Side-chain changes in a minibinder for YbgC

The target is the bacterial acyl-CoA thioester hydrolase YbgC: MFVFDHQIRVRYAETDQMGYVYYGNYAAFYEIARTEMLRSTGISYKELEEMGVMLPVTEMKTKYLKPGKYDDLITIRVTIRKKPAVRIVFEYELFNESGELLNQGETTLVFVNMEKNKPCMPPQVFLDKMSKYFN

The starting binder has 75 residues: MSDEEKYEALKSVFKRINEILGSEGAYVDQKVKLRDNYAVIRIRIFDLEKGREETFRFKLSKEDFFELQRELYSR

Predicted structure:
């Protein structure tokens, strides 16, 4: 499996008047972390789109366990457990500096051929880059 | 329920999530499915200290769902 950590610092813009992260900003945190995870493989979202393949989100699950707060340094652990096919599933765990689990998530994305507007397998170069993390 | 009433009801639940999480001893489970023109949302709120569970279900246009997300982020 593929495991990737990314850190973010929570800013005022991401919090309510009490300094707690708005629920919807966790989806943005997921996106940031999975974007950097894919970039680290050598094939980014932008490069996939240049190859004619988009990767929209079709499902998201979130468990909000404890609040994230202004100025927290959050570690976002992203895991891909199964080798990507037409679908790629990312799992997320968000930890504060004291190691408390704040949030758990899962996003299901689908590779889509942009010209045909239909689900497709990822480009072979993407699968090749991912292969070292599986088996 | 009208689309406006659904939008305001979902907005109210999302605001409540932030209040609940600040009180500790509670957590929230959310699932969103995105379809061609609409989003289906389920929100479950667990209050572990009071032993209560609430479930809310919404179906909104994708446009309304994303607009609500933007409104609640305030940017």
């Amino acid at each position: 499996m593929f495991v990737f950590d990314h850190q973010i610092r929570v800013r005022y813009a991401e919090t309510d008047q009490m300094g707690y992260v708005y629920y919807g900003n966790y989806a943005a945190f997921y996106e940031i972390a999975r974007t950097e995870m894919l970039r680290s493989t050598g094939i980014s979202y932008k490069e996939l789109e240049e190859m004619g393949v988009m990767l929209p989100v079709t499902e998201m699950k979130t468990k909000y366990l404890k609040p994230g707060k202004y100025d927290d340094l959050i570690t976002i652990r992203v895991t891909i457990r199964k080798k990507p096919a037409v679908r790629i599933v990312f799992e997320y765990e968000l930890f504060n500096e004291s190691g408390e689990l704040l949030n758990q998530g899962e996003t299901t994305l689908v590779f889509v051929n942009m010209e045909k507007n239909k689900p497709c397998m990822p480009p072979q170069v993407f699968l090749d880059k991912m292969s070292k993390y599986f088996n | 329920m009208s689309d406006e009433e659904k939008y305001e009801a979902l907005k109210s639940v999302f605001k409540r999530i932030n209040e609940i999480l600040g009180s500790e001893g509670a957590y929230v489970d959310q699932k969103v499915k995105l379809r061609d023109n609409y989003a289906v949302i389920r929100i479950r709120i667990f209050d572990l200290e009071k032993g209560r569970e609430e479930t809310f279900r919404f179906k909104l246009s994708k446009e309304d769902f994303f607009e609500l997300q933007r409104e609640l982020y305030s940017r």

The site has two main parts. Target residues V57 to L65 form a stretch of mostly strand that pairs with the binder's first strand, while target Y22 to N25 meet the binder's two helices. Every structure and binding outcome here is a computer prediction, not a measurement. Changes always refer to binder residues. Each variant is built on and compared with the baseline, the best design so far.

Variant 1 is G22I+Q30K. Binder G22, in helix 1, grazes target Y20, and strand residue Q30 shares a backbone hydrogen bond with target T62. Is binding increased, decreased or unchanged?

Prediction: Greatly decreased, and the baseline stays. The model cannot place the binder reliably. Lysine may bring a charge too close to the target's aromatic rings, or branched isoleucine may fit poorly at 22.

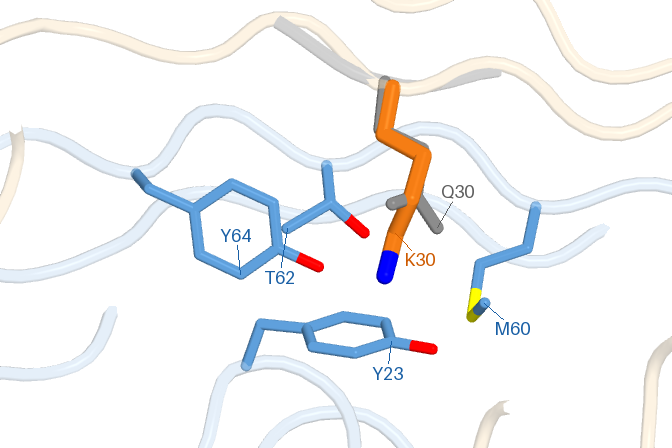
Q30K overlaid on the baseline pose near target Y23, M60, T62 and Y64, with the old side chain gray, the new one orange and target residues blue. Throughout, dashed lines are the polar contacts of just the one model drawn; the text counts only contacts that most of the models share.

Variant 2 is D29R+Y73M. Strand residue D29 rests against target K63. Y73, in helix 2, contacts target G24 and N25 and hydrogen-bonds to the G24 backbone. What is the net effect on binding?

Prediction: A large loss, with no dependable docking, so neither change is kept. Arginine puts a positive charge beside target K63, a plausible source of repulsion, though losing the tyrosine could also contribute.

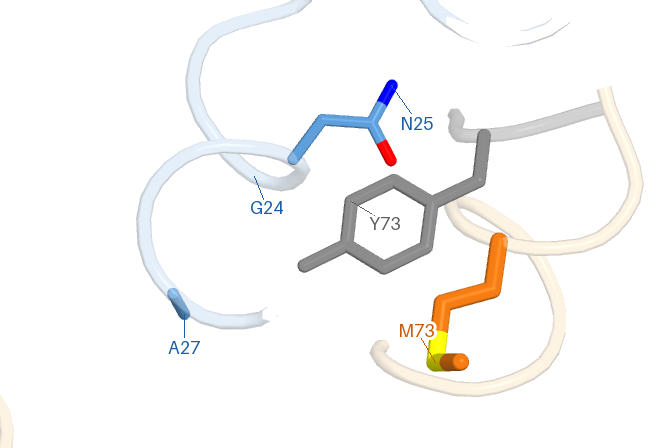
Y73M overlaid on the baseline pose, with target G24, N25 and A27.

Variant 3 is F14I+V28I. F14, in helix 1, lies against target Y23. Strand residue V28 both touches target Y64 and pairs with its backbone. Would the variant bind any differently?

Prediction: Yes, more weakly, and it is set aside. Both isoleucines keep the old contacts, so these do not explain the loss. An aromatic ring may suit Y23 better, or position 28 may be short of room.

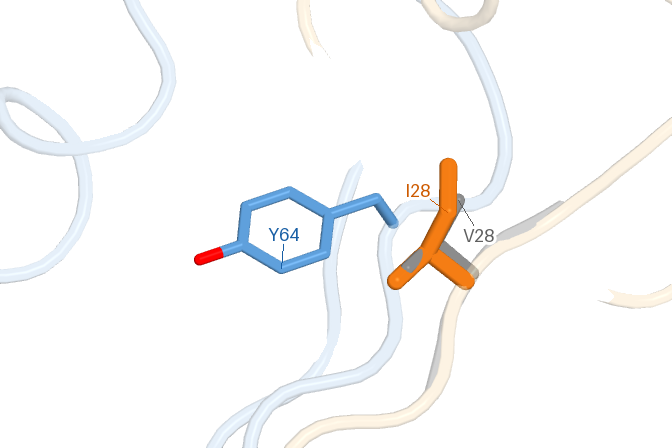
V28I beside target Y64.

Variant 4, F14I+V28M, alters the same contacts with target Y23 and Y64. True or false: it would outbind the baseline.

Prediction: False, it would fall far short, and its placement is uncertain. Only position 28 differs from variant 3, so methionine is the poorer choice there. Its long, flexible chain probably supports the strand less well than a beta-branched one.

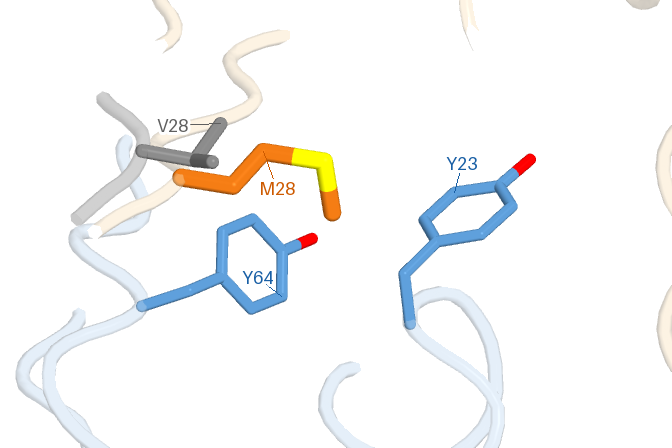
V28M overlaid on the baseline pose, with target Y23 and Y64.

Variant 5 is V28P+L72V. V28 pairs with target Y64, and L72, in helix 2, leans on target Y23. Does binding rise, fall or hold?

Prediction: It falls sharply, no credible complex emerges, and the baseline stands. Proline lacks the amide hydrogen used in strand pairing, making it a likely culprit. The shorter valine may also fail to reach Y23.

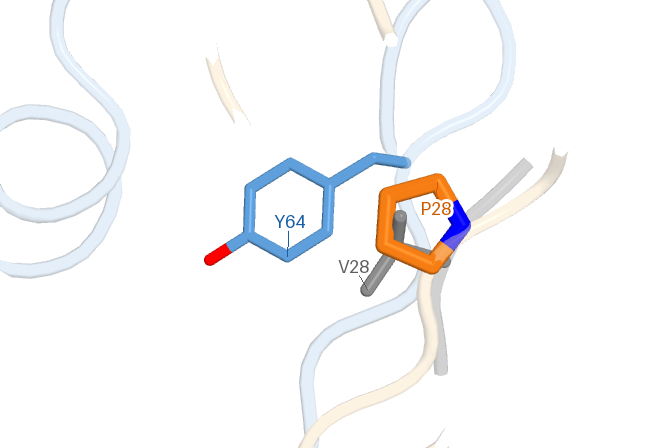
V28P next to target Y64.

Variant 6 is Q30M+L34M. Q30 pairs with target T62, while L34, further along the strand, pairs with target T58 and touches V57. What is the net effect on binding?

Prediction: Essentially none, so the baseline is retained. Backbone pairing survives, M30 adds contact with target Y64, and M34 trades V57 for T58. Both positions seem to tolerate a flexible nonpolar chain, although a gain could be masking a loss.

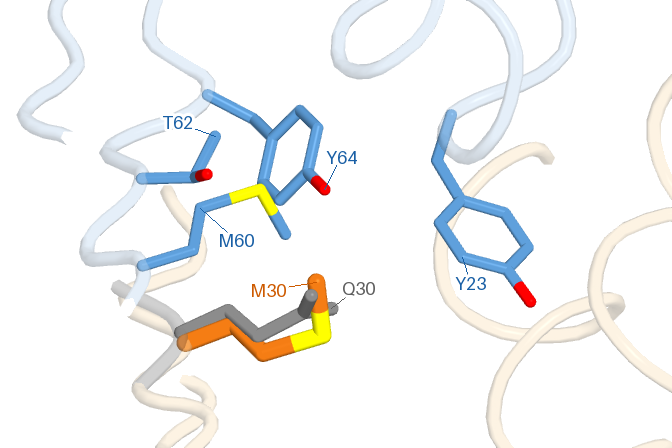
Q30M among target Y23, M60, T62 and Y64.

Variant 7 is I17K+L21M. In helix 1, I17 meets target Y23 and L21 meets target Y64. Would binding differ from the baseline's?

Prediction: Yes, it would be much weaker, with no trustworthy pose, and both changes are dropped. Lysine probably disrupts the nonpolar surface covering these tyrosines, though methionine's share is unknown.

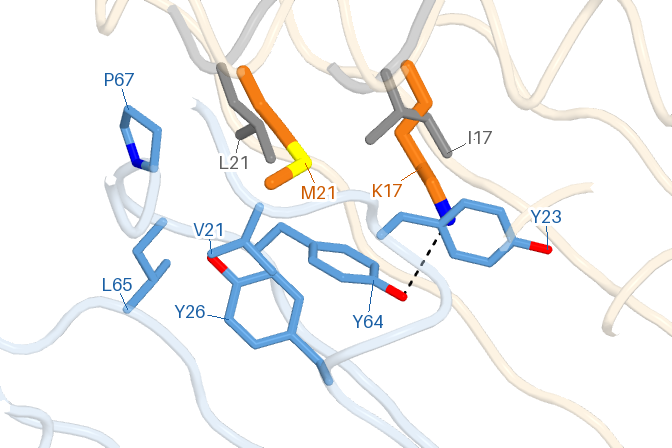
I17K+L21M with target V21, Y23, Y26, Y64, L65 and P67.

Variant 8 is V28S+Q69H. V28 sits against target Y64, and Q69, in helix 2, hydrogen-bonds to target Y23. True or false: this variant would bind better.

Prediction: False, it would underperform, and the baseline remains. Its position on the target is unresolved. Serine offers Y64 little nonpolar surface, and histidine may not reproduce glutamine's hydrogen bond.

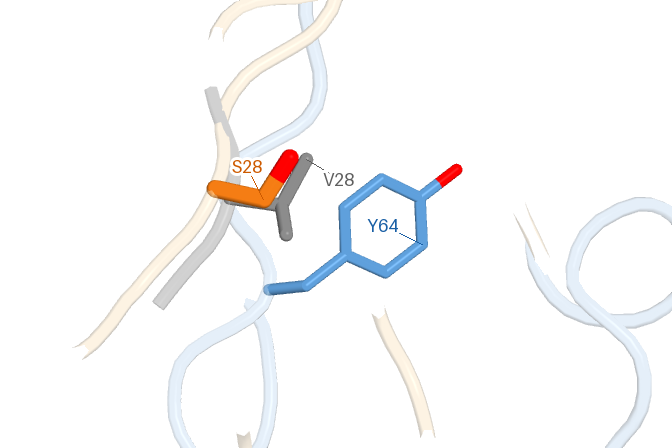
V28S alongside target Y64.

Variant 9 is K31T+L34F. Strand residue K31 forms a salt bridge with target E59 but also lies against the like-charged K61. L34 touches target V57 and pairs with T58. Is binding increased, decreased or unchanged?

Prediction: Increased, and this becomes the baseline. T31 gives up the salt bridge but still touches K61, now without a competing charge. F34 keeps its pairing and covers both V57 and T58. Reduced repulsion, threonine's preference for strands and the broader contact at 34 could each help.

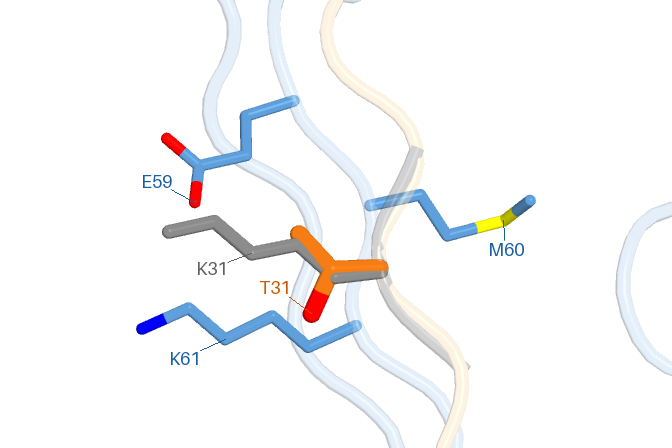
K31T opposite target E59, M60 and K61.

Variant 10 is V28I+F34P. V28 and F34 hold opposite ends of the paired strand, at target Y64 and T58. What is the net effect on binding?

Prediction: A heavy loss, with no reliable binding mode, and the variant is discarded. V28I preserved docking in variant 3, so suspicion falls on proline, which cannot donate a backbone hydrogen bond.

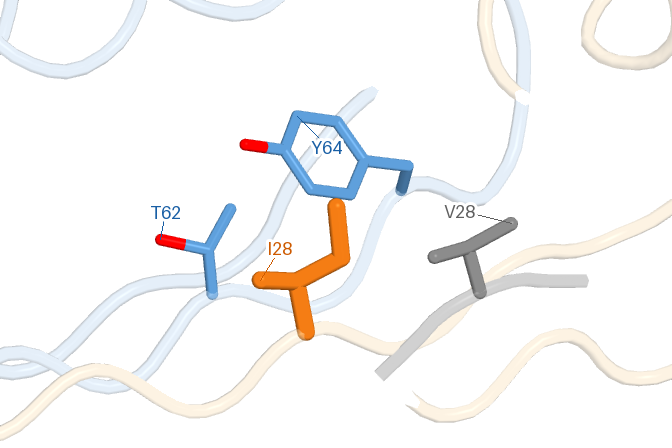
V28I overlaid on the baseline pose, with target T62 and Y64.

Variant 11 is F14G+R35Q. F14 rests on target Y23, and loop residue R35 only brushes target T58. Would the variant bind any differently?

Prediction: Yes, more weakly, so the baseline holds. G14 hardly reaches Y23, and Q35 has no lasting contact. Binder L21 picks up target P67 and binder V32 picks up M60, while binder N18 loses Y22. Removing the ring probably costs packing, and glycine may also loosen the helix.

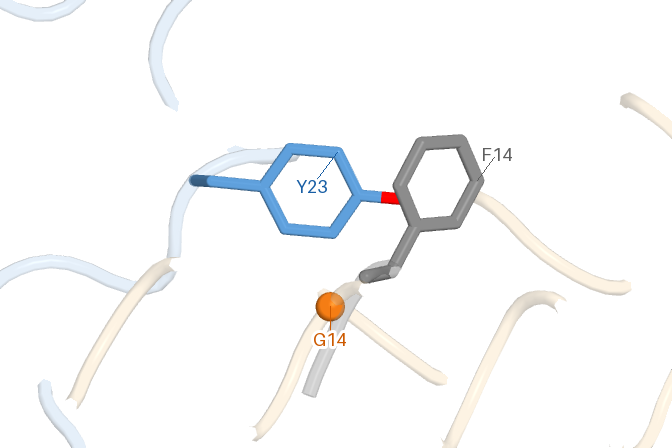
F14G facing target Y23.

Variant 12 is L21I+R75F. L21 contacts target Y64, and the binder's terminal R75 skims target Y22. True or false: the variant would outbind the baseline.

Prediction: False, the two would roughly tie, and the baseline stays. I21 touches Y64 and P67, F75 lies only loosely near target T15 and Y22, and binder D29 settles against target K63. Exchanging similar nonpolar residues at 21 probably alters little.

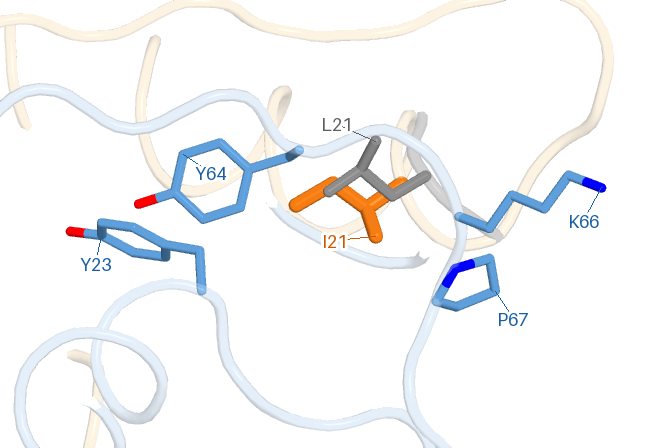
L21I near target Y23, Y64, K66 and P67.

Variant 13 is V28K+F34W. V28 lies against target Y64, and F34 against target V57 and T58. Does binding rise, fall or hold?

Prediction: It falls steeply, the docking is in doubt, and neither change is kept. A long, charged lysine is probably a poor partner for Y64 here, and tryptophan may be too bulky at 34.

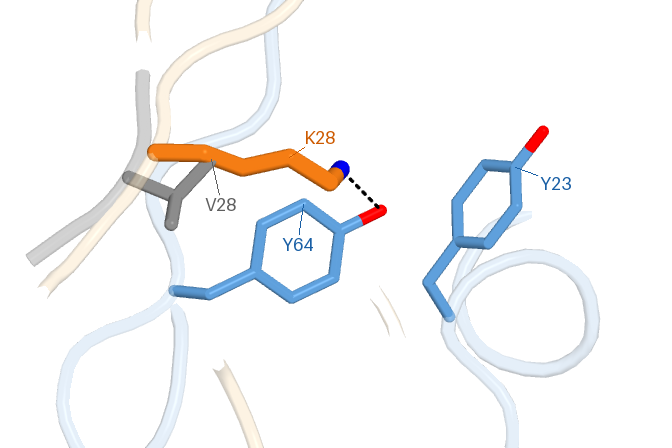
V28K with target Y23 and Y64.

Variant 14 is D29L+F34A. In this baseline D29 only lightly touches target T62 and K63, while F34 covers target V57 and T58. What is the net effect on binding?

Prediction: A large loss, without a convincing complex, leaving the baseline in place. Alanine removes most of the nonpolar bulk at 34, and leucine removes a negative charge near K63. Either could be responsible.

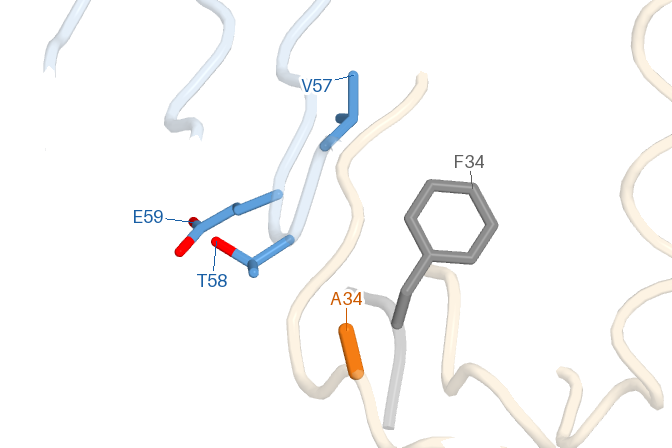
F34A overlaid on the baseline pose, with target V57, T58 and E59.

Variant 15 is Q30V+Y73A. Q30 pairs with the backbone of target T62, and Y73 now rests against target N25. Would binding differ from the baseline's?

Prediction: Yes, it would be stronger, making this the new baseline. V30 keeps the pairing and reaches target Y64. A73 touches target G24 and hydrogen-bonds to N25 through its backbone. Binder I17 gains Y64, while binder N18 gains Y20 but loses Y22 and its bond to the Y23 backbone.

Methionine at 30 also reached Y64 in variant 6 without a net gain, so that contact may not be the whole explanation. Valine may stiffen the strand, and alanine may let helix 2 sit closer.

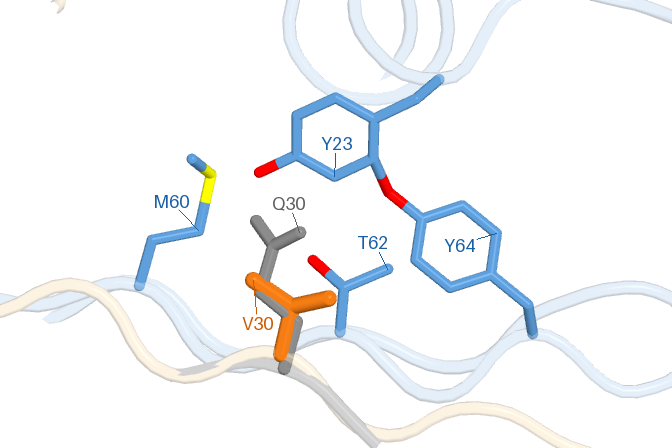
Q30V amid target Y23, M60, T62 and Y64.

Variant 16 is F14N+V28Q. F14 contacts target Y23, and V28 contacts target Y64. True or false: this variant would bind better.

Prediction: False, it would do far worse, and it is set aside. The model finds no secure placement. Both changes put polar amides against tyrosine rings, probably sacrificing nonpolar packing.

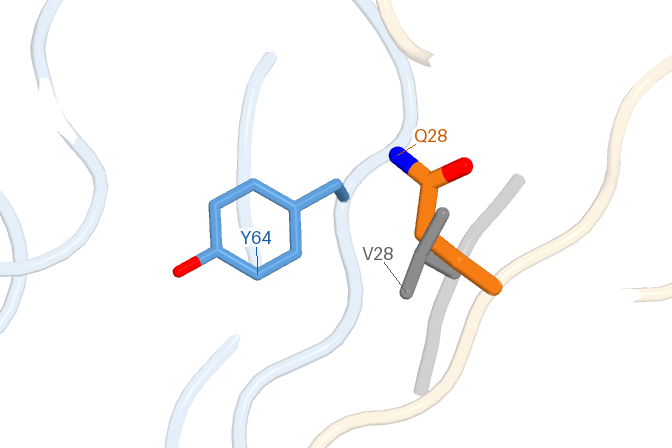
V28Q against target Y64.

Variant 17 is L21I+D29G. L21 now spans target Y64, L65 and P67, and D29 lies against target K63. Is binding increased, decreased or unchanged?

Prediction: Decreased, so the baseline stands. I21 exchanges L65 for K66, G29 scarcely meets T62 and K63, and binder A73 loses its bond to target N25. L21I was part of a tie on an earlier baseline, so glycine is the likelier cause, removing a charge and making the strand more flexible.

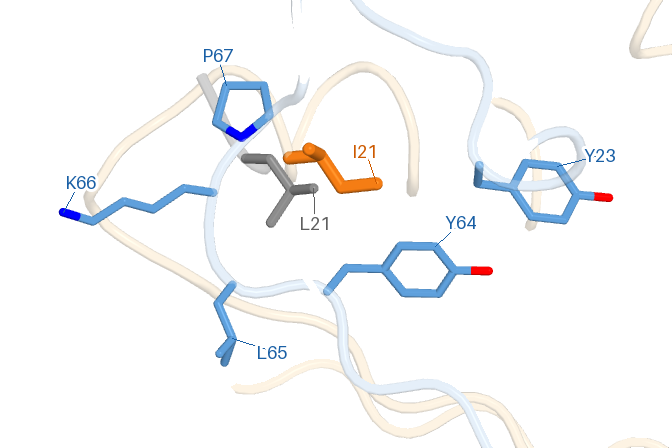
L21I with target Y23, Y64, L65, K66 and P67.

Variant 18 is G22E+F34L. G22 grazes target Y20, while F34 touches target V57 and T58 and pairs with the latter. What is the net effect on binding?

Prediction: A net gain, and both changes are adopted. E22 still only grazes Y20, and L34 keeps phenylalanine's contacts. Binder L72 gains a backbone hydrogen bond with target G24. The contacts at the changed positions do not explain the gain, but glutamate may steady helix 1 better than glycine.

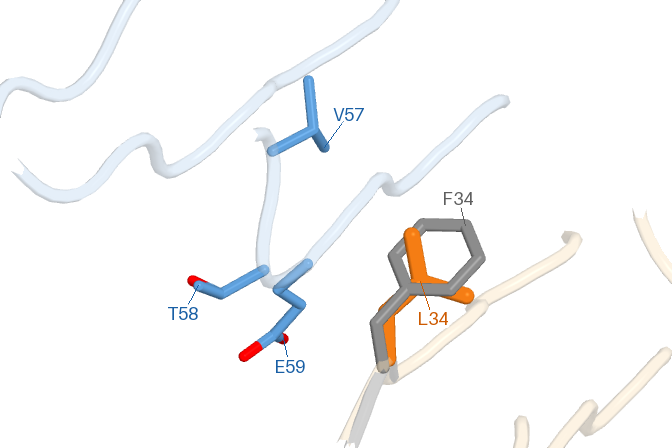
F34L beside target V57, T58 and E59.

Variant 18 is the best design overall, with a confidently modelled interface and far better predicted binding than the start. It carries G22E+Q30V+K31T+Y73A, with position 34 back to leucine. Its sequence is: MSDEEKYEALKSVFKRINEILESEGAYVDVTVKLRDNYAVIRIRIFDLEKGREETFRFKLSKEDFFELQRELASR

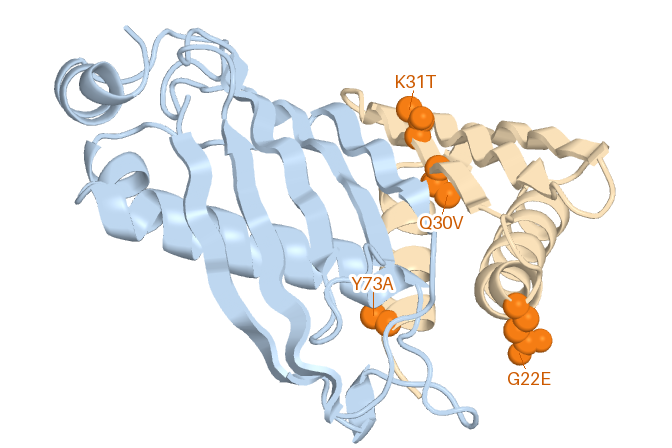
The final complex, with the target pale blue, the binder pale orange and side chains that differ from the start as orange spheres.

The predictions favor a binder strand whose residues 28, 30, 32 and 34 pair with the backbone of target Y64, T62, M60 and T58. Valine is preferred at 28, since every variant replacing it loses predicted binding, though always alongside a second change. Valine also suits 30, and leucine or phenylalanine suits 34. The favored designs keep aspartate at 29, beside target K63, and neutral threonine at 31, beside target K61.

They also favor nonpolar cover for target Y23 and Y64, supplied by binder F14, I17, L21 and L72. Small alanine fits at 73, by target G24 and N25, and glutamate fits at 22. In the final model, binder N18 bonds to the backbone of target V21 and binder R75 reaches target Y12, T15 and D16, but the value of these contacts is not established.

The models argue for avoiding proline or glycine in the paired strand, positive charges facing target K61 and K63, and polar or charged replacements at binder positions 14, 17 and 28.